# Swapping side chains on a minibinder for a calponin-homology domain

The target was a calponin-homology (CH) domain-containing protein from Deuterostomia.

Target sequence: MNVRAPDERDRVQKKTFTKWVNKHLMKVRKHINDLYEDLRDGHNLISLLEVLSGIKLPREKGRMRFHRLQNVQIALDFLKQRQVKLVNIRNDDITDGNPKLTLGLIWTIILHFQLVKEIRSMS

Starting binder: MSEEILEKIEEYRSLFEEEFNEFEEEFREVEKESDDDEEDEEIAMKILEKVLKKVAKKIIKILREQ

The predicted pose of the binder on its target:
């Protein structure tokens, strides 16, 4: 199993998606340095969705794994309420920093919020 | 947003991955020539926007043909 070799496609996606996330997070004076590490507690993910949607979301204040899982789940549930399909992405995948599933989540968010915006601008 | 547009985005996700693969090759070539991570990030963002516009055009074309 070749899980230790970096996937060149994933490296490009990581760099691109990190910049995209930071573009929006800087509006609320937040910044991530590592896409796989800095979304694990759910706080930046919630903040990202608040910026993109304009809707305030609840947060758990605790620092334990249970609280981090709950914060990630809050973000995933918000996306599900907006009819975003989250195929095979669970809160523990994000809290554990799974590279492929973290990239898939961010790509799904980009498709929902940014692609729809591009389509509207072309109408 | 129209539910029809959202359904097409999900239905044709694999097709949109092909467009993203083309972007990845373009960005890789730019990255080889750059020493500045901040410049790389700006270029990556411009390329991502180009890909999303290309995908948006395909979605609109599909909707018009239905």
């Amino acid at each position: 199993m070749n899980v230790r070799a970096p996937d060149e496609r994933d490296r490009v996606q990581k760099k691109t998606f990190t910049k995209w996330v930071n573009k929006h997070l800087m509006k609320v004076r937040k910044h991530i340095n590592d896409l796989y590490e800095d979304l694990r507690d759910g706080h930046n993910l919630i903040s990202l969705l608040e910026v993109l949607s304009g809707i305030k979301l609840p947060r758990e204040k605790g620092r334990m794994r249970f609280h981090r899982l709950q914060n990630v789940q809050i973000a995933l549930d918000f996306l599900k309420q907006r009819q975003v399909k989250l195929v095979n992405i669970r809160n523990d995948d994000i809290t554990d920093g799974n590279p492929k599933l973290t990239l898939g989540l961010i790509w799904t968010i980009i498709l929902h919020f940014q692609l729809v915006k591009e389509i509207r601008s072309m109408s | 947003m129209s539910e029809e547009i959202l359904e097409k985005i999900e239905e044709y996700r694999s097709l949109f991955e092909e467009e993203f693969n083309e972007f990845e090759e373009e960005f890789r070539e730019v990255e080889k020539e750059s020493d500045d991570d901040e410049e790389d990030e700006e270029i990556a963002m411009k390329i991502l926007e180009k890909v999303l516009k290309k995908v948006a055009k395909k979605i609109i074309k599909i909707l018009r043909e239905q």

Nothing here was measured: every structure and outcome came from computational prediction.

## Trial 1: E24N + E25D + R28I

On the binder's first helix, E24 lay against the target's R9 and V12, E25 had no stable partner, and R28 formed a salt bridge with target E8.

The variant's predicted grip was tighter, and it became the baseline. N24 stayed on V12, D25 paired with target R4 and R9, and I28 settled against R4, E8 and V12. The new charge pairs and nonpolar contact may both have helped.

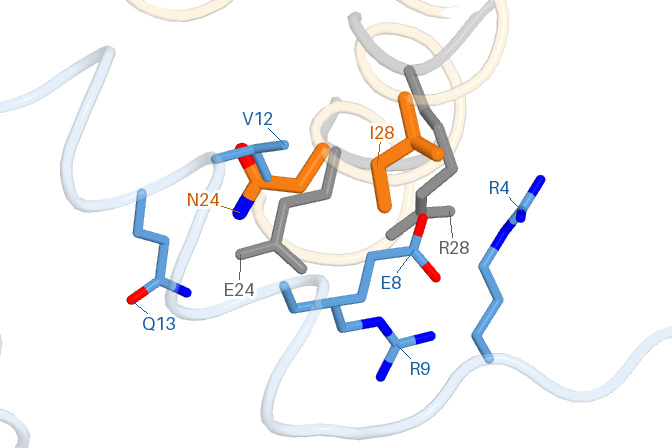
E24N and R28I near target R4, E8, R9, V12 and Q13, with old side chains gray, new ones orange and target residues blue. Throughout, dashed lines are the polar contacts of just the one model drawn; a bond that most other predictions lack is treated as absent in the text.

## Trial 2: E3D + L48E

Binder E3 only grazed target Q83, while L48, on the second helix, nestled against target T16, W20 and I110.

The predicted effect was strongly unfavorable, and the swaps were dropped. The model could not place the binder reliably. Burying a charge in a largely nonpolar patch made L48E the likelier culprit.

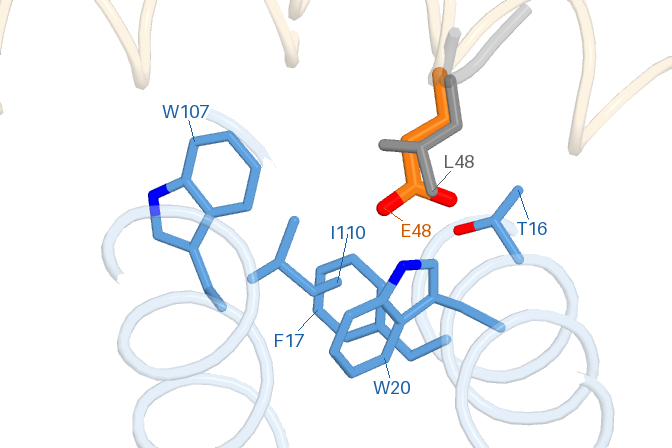
L48E beside target T16, F17, W20, W107 and I110.

## Trial 3: I28T + A44I + L52K

Binder I28 touched the target's R4, E8 and V12, A44 touched its T16, and L52 lay against its W107, I110 and Q114.

With these swaps, the binder was expected to bind far worse, so the baseline stood. No trustworthy complex emerged. Lysine probably suited the greasy surface around W107 poorly, though the other swaps could have contributed.

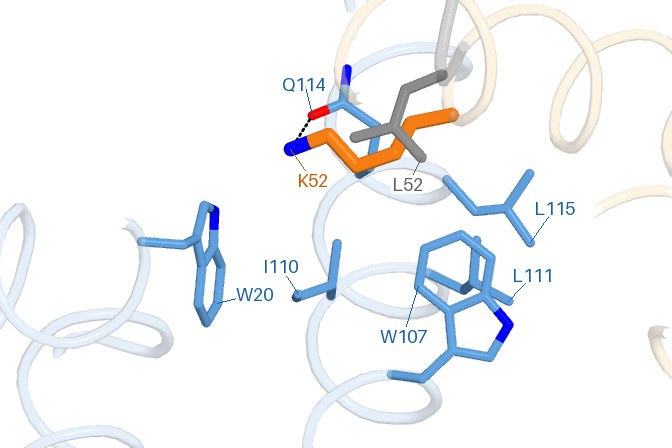
L52K among target W20, W107, I110, L111, Q114 and L115.

## Trial 4: F20L

The ring of binder F20 rested on target Q13, F17 and W107.

This swap raised predicted affinity and was kept. Leucine held the same partners, and binder N24 gained a hydrogen bond to Q13. A smaller hydrophobic side chain may have let the helix seat more comfortably.

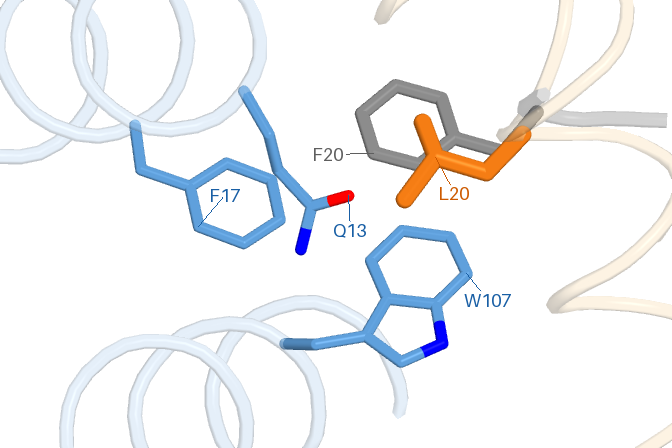
F20L next to target Q13, F17 and W107.

## Trial 5: S2L + V55M

Binder S2 made no lasting contact, and V55 touched target L115.

Modelled binding improved, and both swaps joined the baseline. L2 merely brushed target V116, whereas M55 kept L115 and reached W107. Methionine's longer nonpolar chain was the more plausible source of the gain, although it was not tested alone.

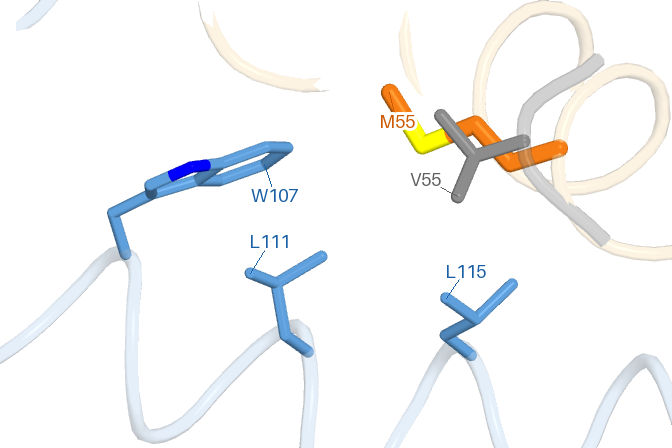
V55M with target W107, L111 and L115.

## Trial 6: L20Q + E31Q

Binder L20 sat against target Q13, F17 and W107, and E31 formed salt bridges with target R11 and K15.

The predicted hold was much looser, and neither swap was kept. Q20 retained only W107, while Q31 just skimmed target V12 and K15. The pair gave up both hydrophobic packing and charge pairing, and either loss could have mattered.

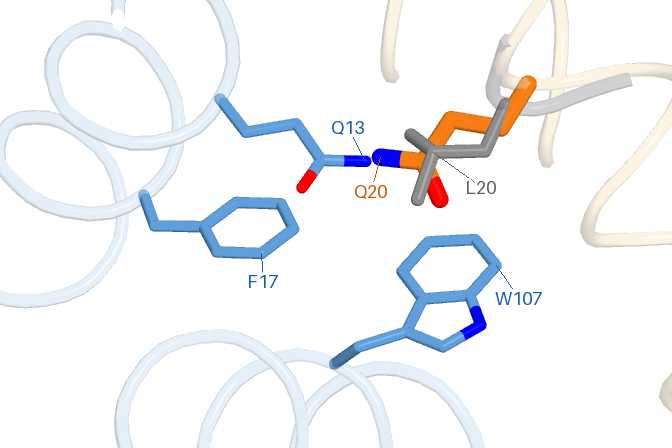
L20Q facing target Q13, F17 and W107.

## Trial 7: D25E + E42Q + L48Q + A56S

Binder D25 and E42 paired with target R9 and K19, respectively. L48 touched target T16, and A56 was tucked against target E118, I119 and M122.

The computed effect was highly unfavorable, leaving the baseline unchanged. E25 lay against R4 and R9 without a salt bridge, Q42 lost its partner, Q48 shifted to target W20, and S56 barely reached E118. Polar groups at the nonpolar positions 48 and 56 probably added to the cost of the lost bridges.

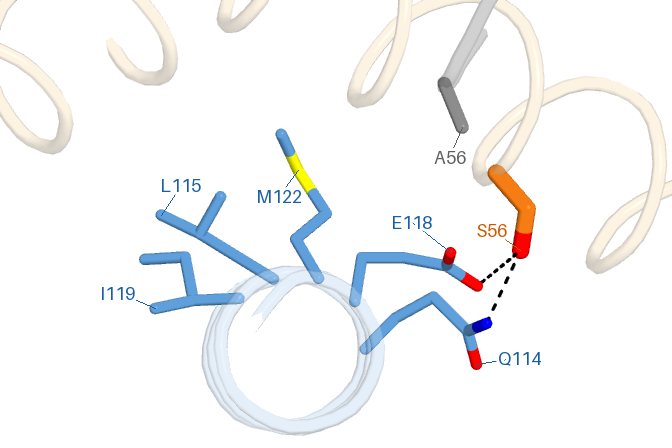
A56S near target Q114, L115, E118, I119 and M122.

## Trial 8: K32E

Binder K32 had no consistent contact with the target.

The variant was expected to bind about as well as the baseline and was set aside. E32 did form a salt bridge with target R4, but an exposed pair on a loop may be worth little, since water competes for both charges.

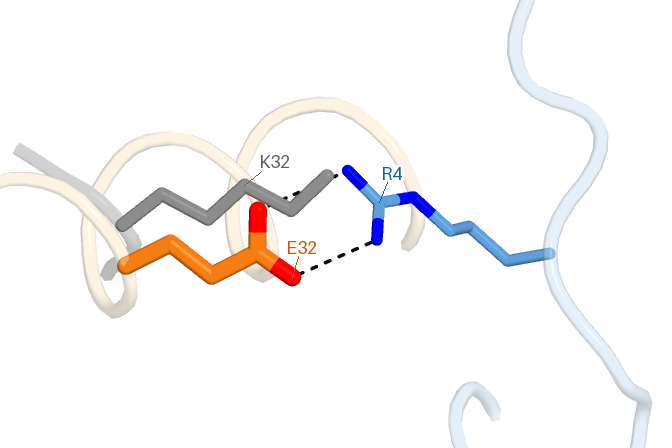
K32E and target R4.

## Trial 9: E17D + D37E + L48F + K50E

Binder E17 lightly touched target W107, L48 rested on target T16, and neither D37 nor K50 had a regular partner.

Together, the swaps raised predicted affinity, and all were carried forward. D17 hydrogen-bonded to W107, E37 paired with target K15, and E50 remained unengaged. F48 spread across target T16, F17, W107 and I110. An aromatic ring plausibly filled this patch better than leucine, consistent with the poor showing of polar residues here, but the credit belonged to the set.

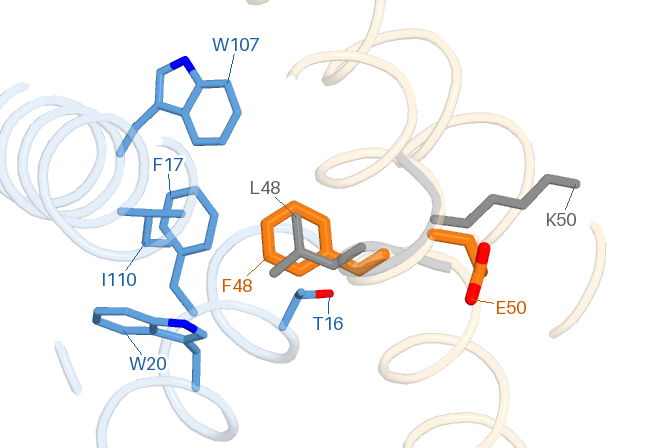
L48F and K50E, with target T16, F17, W20, W107 and I110.

## Trial 10: D17F + E41Y

Binder D17 accepted a hydrogen bond from target W107, and E41 lay along target K15 and K19.

Predicted binding deteriorated, and the pair was discarded. The new phenylalanine hardly met W107, and binder N24 lost its bond to target Q13. Y41 hydrogen-bonded to the backbone at K15 and K19, apparently too little to compensate.

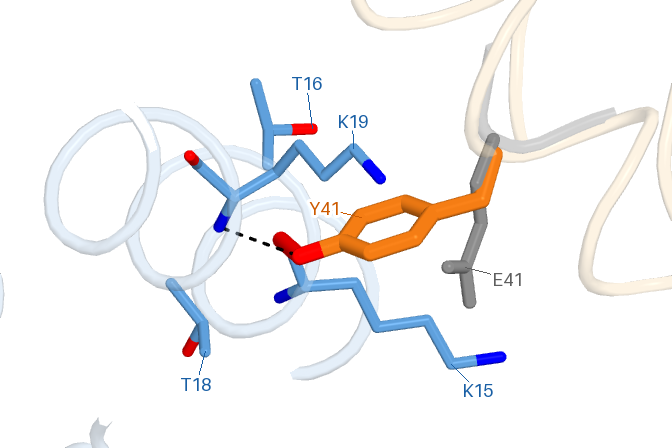
E41Y alongside target K15, T16, T18 and K19.

## Trial 11: E41Y

This trial changed only binder E41, the neighbor of target K15 and K19.

The modelled grip was looser, so glutamate stayed. Tyrosine still touched both lysines, but binder F27 lost contact with K15. Removing a negative charge beside the lysines was a likely cost, and may have hurt the previous trial too.

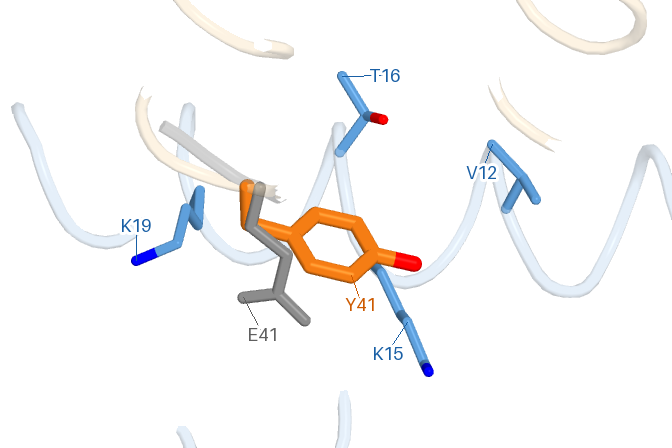
E41Y near target V12, K15, T16 and K19.

## Trial 12: F23M + K53R

Binder F23 leaned on target T16, and K53 on target E118 and M122.

The predicted effect was roughly neutral, and the baseline was retained. M23 had no steady partner, R53 kept only M122, and binder F48 picked up target W20. The lost contacts were perhaps minor, or offset by that gain.

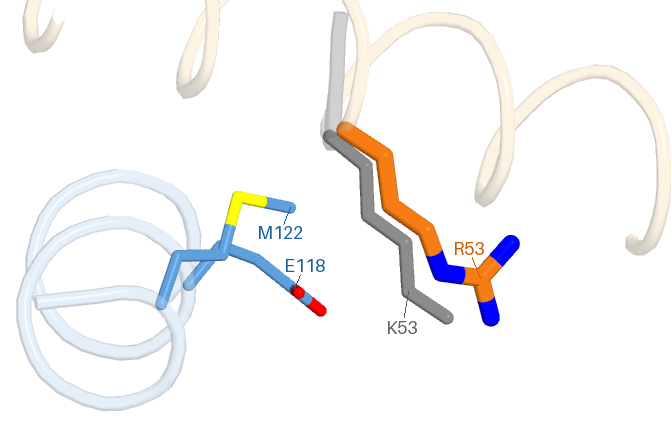
K53R beside target E118 and M122.

## Trial 13: R13L + N21D + I59W

Binder R13 hydrogen-bonded to target T108 and lay against L111. N21 touched target R9, and I59 touched target I119.

Given these swaps, the binder was predicted to bind much worse, and they were rejected. D21 gained a salt bridge to R9, but L13 lost both of arginine's partners and W59 moved to target L115. Leucine's shorter reach or tryptophan's bulk could have been responsible.

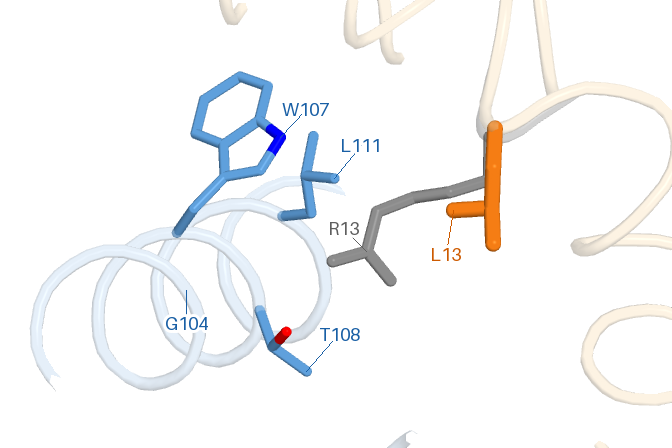
R13L with target G104, W107, T108 and L111.

## Trial 14: I9M + F23I + E31Y

Binder I9 contacted target L115, F23 contacted target T16, and E31 bridged to target R11 and K15.

The combination lowered computed affinity and was not adopted. M9 added target L111 and H112, I23 lost T16, and Y31 lay on target V12 and K15 with no salt bridges. Extra packing apparently did not repay the lost interactions.

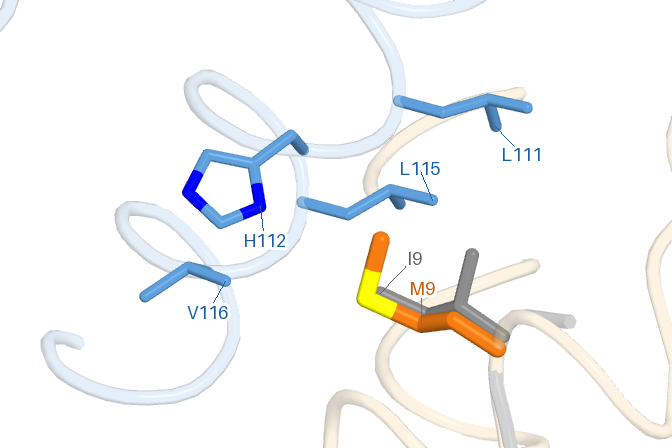
I9M among target L111, H112, L115 and V116.

## Trial 15: N21L + K32E + L52I

Binder N21 rested on target R9, K32 had no stable partner, and L52 touched target W107, I110 and Q114.

Predicted binding improved, making this the baseline. L21 stayed on R9, E32 paired with target R4, and I52 traded I110 for target L115. Since K32E alone had been neutral, the gain more likely came from isoleucine's fit or from leucine lying along the arginine's nonpolar stem.

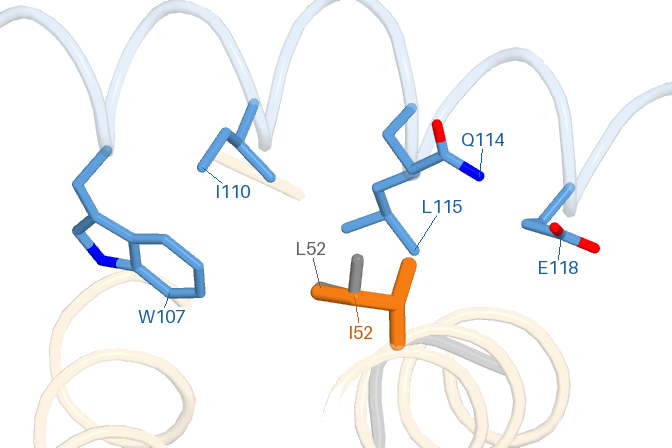
L52I against target W107, I110, Q114, L115 and E118.

## Trial 16: E31Q + M55H

Binder E31 was paired with target R11 and K15, while M55 covered target W107 and L115.

The variant's predicted hold was weaker, and it was dropped. Q31 managed only a hydrogen bond to R11, and H55 lost W107. As in earlier trials, removing the acid at 31 accompanied a decline, though the more polar histidine may have shared the blame.

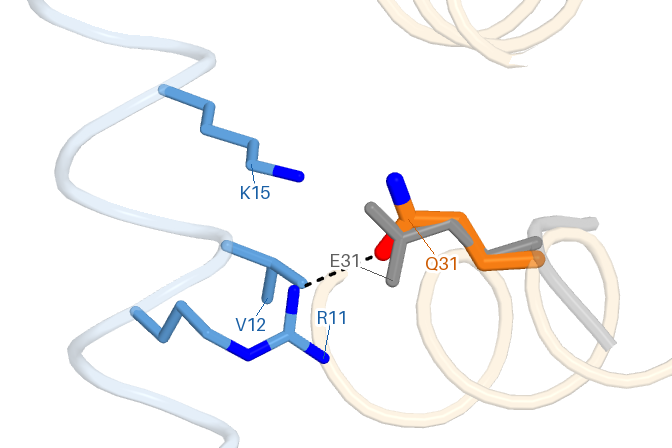
E31Q near target R11, V12 and K15.

## Trial 17: F23K

Binder F23 sat against target T16.

The modelled effect was unfavorable, so phenylalanine remained. The lysine found no steady partner, and binder M45 also lost T16. Methionine at 23 had given up the T16 contact without an evident penalty, so contacts alone did not explain this result. Adding positive charge near a basic target surface was one possible cause.

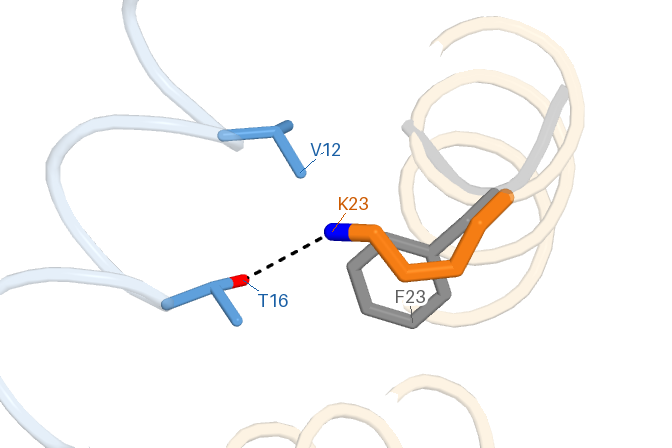
F23K with target V12 and T16.

## Trial 18: E31I + I52V + A56M

Binder E31 bridged to target R11 and K15, I52 touched target W107, Q114 and L115, and A56 fitted against target E118, I119 and M122.

The binder was expected to bind far worse with these swaps, and they were discarded. The model gave no dependable arrangement to inspect. Lost charge at 31, reduced bulk at 52 and crowding at 56 were all candidates.

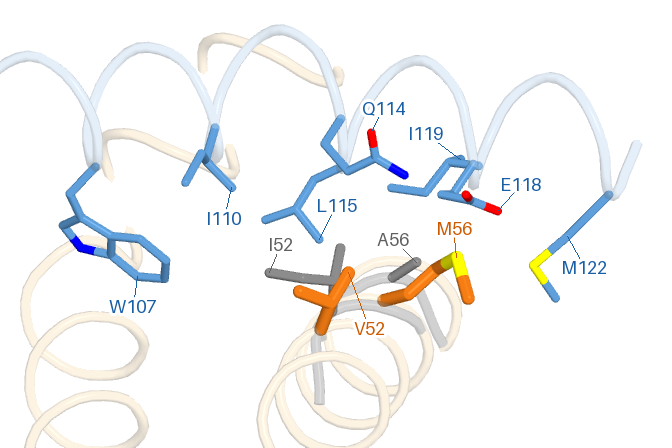
A56M and I52V near target W107, I110, Q114, L115, E118, I119 and M122.

## The final design

The best design came from trial 15 and carried the swaps from trials 1, 4, 5, 9 and 15. It was predicted to bind far better than the starting binder, with a confidently modelled interface.

Final binder: MLEEILEKIEEYRSLFDEELLEFNDEFIEVEEESDDEEEDEEIAMKIFEEVIKKMAKKIIKILREQ

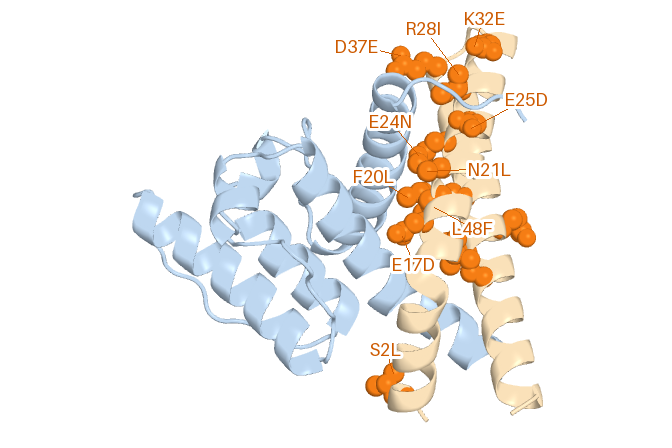
The final complex, with the target pale blue, the binder pale orange and side chains that differ from the start as orange spheres.

## What this target wants

The predictions favored a hydrophobic core over the target's F17, W107, I110 and L115, supplied by binder L20, F48, I52 and M55. Shape mattered too: leucine beat phenylalanine at 20. Nearby, the favored design kept a small A56 against target I119 and M122, with binder R13 and D17 hydrogen-bonding to target T108 and W107.

Along the target's basic stretch of R4, R9, R11, K15 and K19, the predictions favored acids, especially binder E31 and E41, with D25 and E37 arriving in improved designs. Binder I28 offered nonpolar contact to target V12. An extra salt bridge alone, as at 32, was not necessarily a gain.

The predictions argued against polar or charged residues in the core, replacing the acids at 31 or 41, enlarging or polarizing A56, and putting lysine at 23. Only F20L, K32E, E41Y and F23K were tested alone, so the other preferences remained inferences from combined swaps.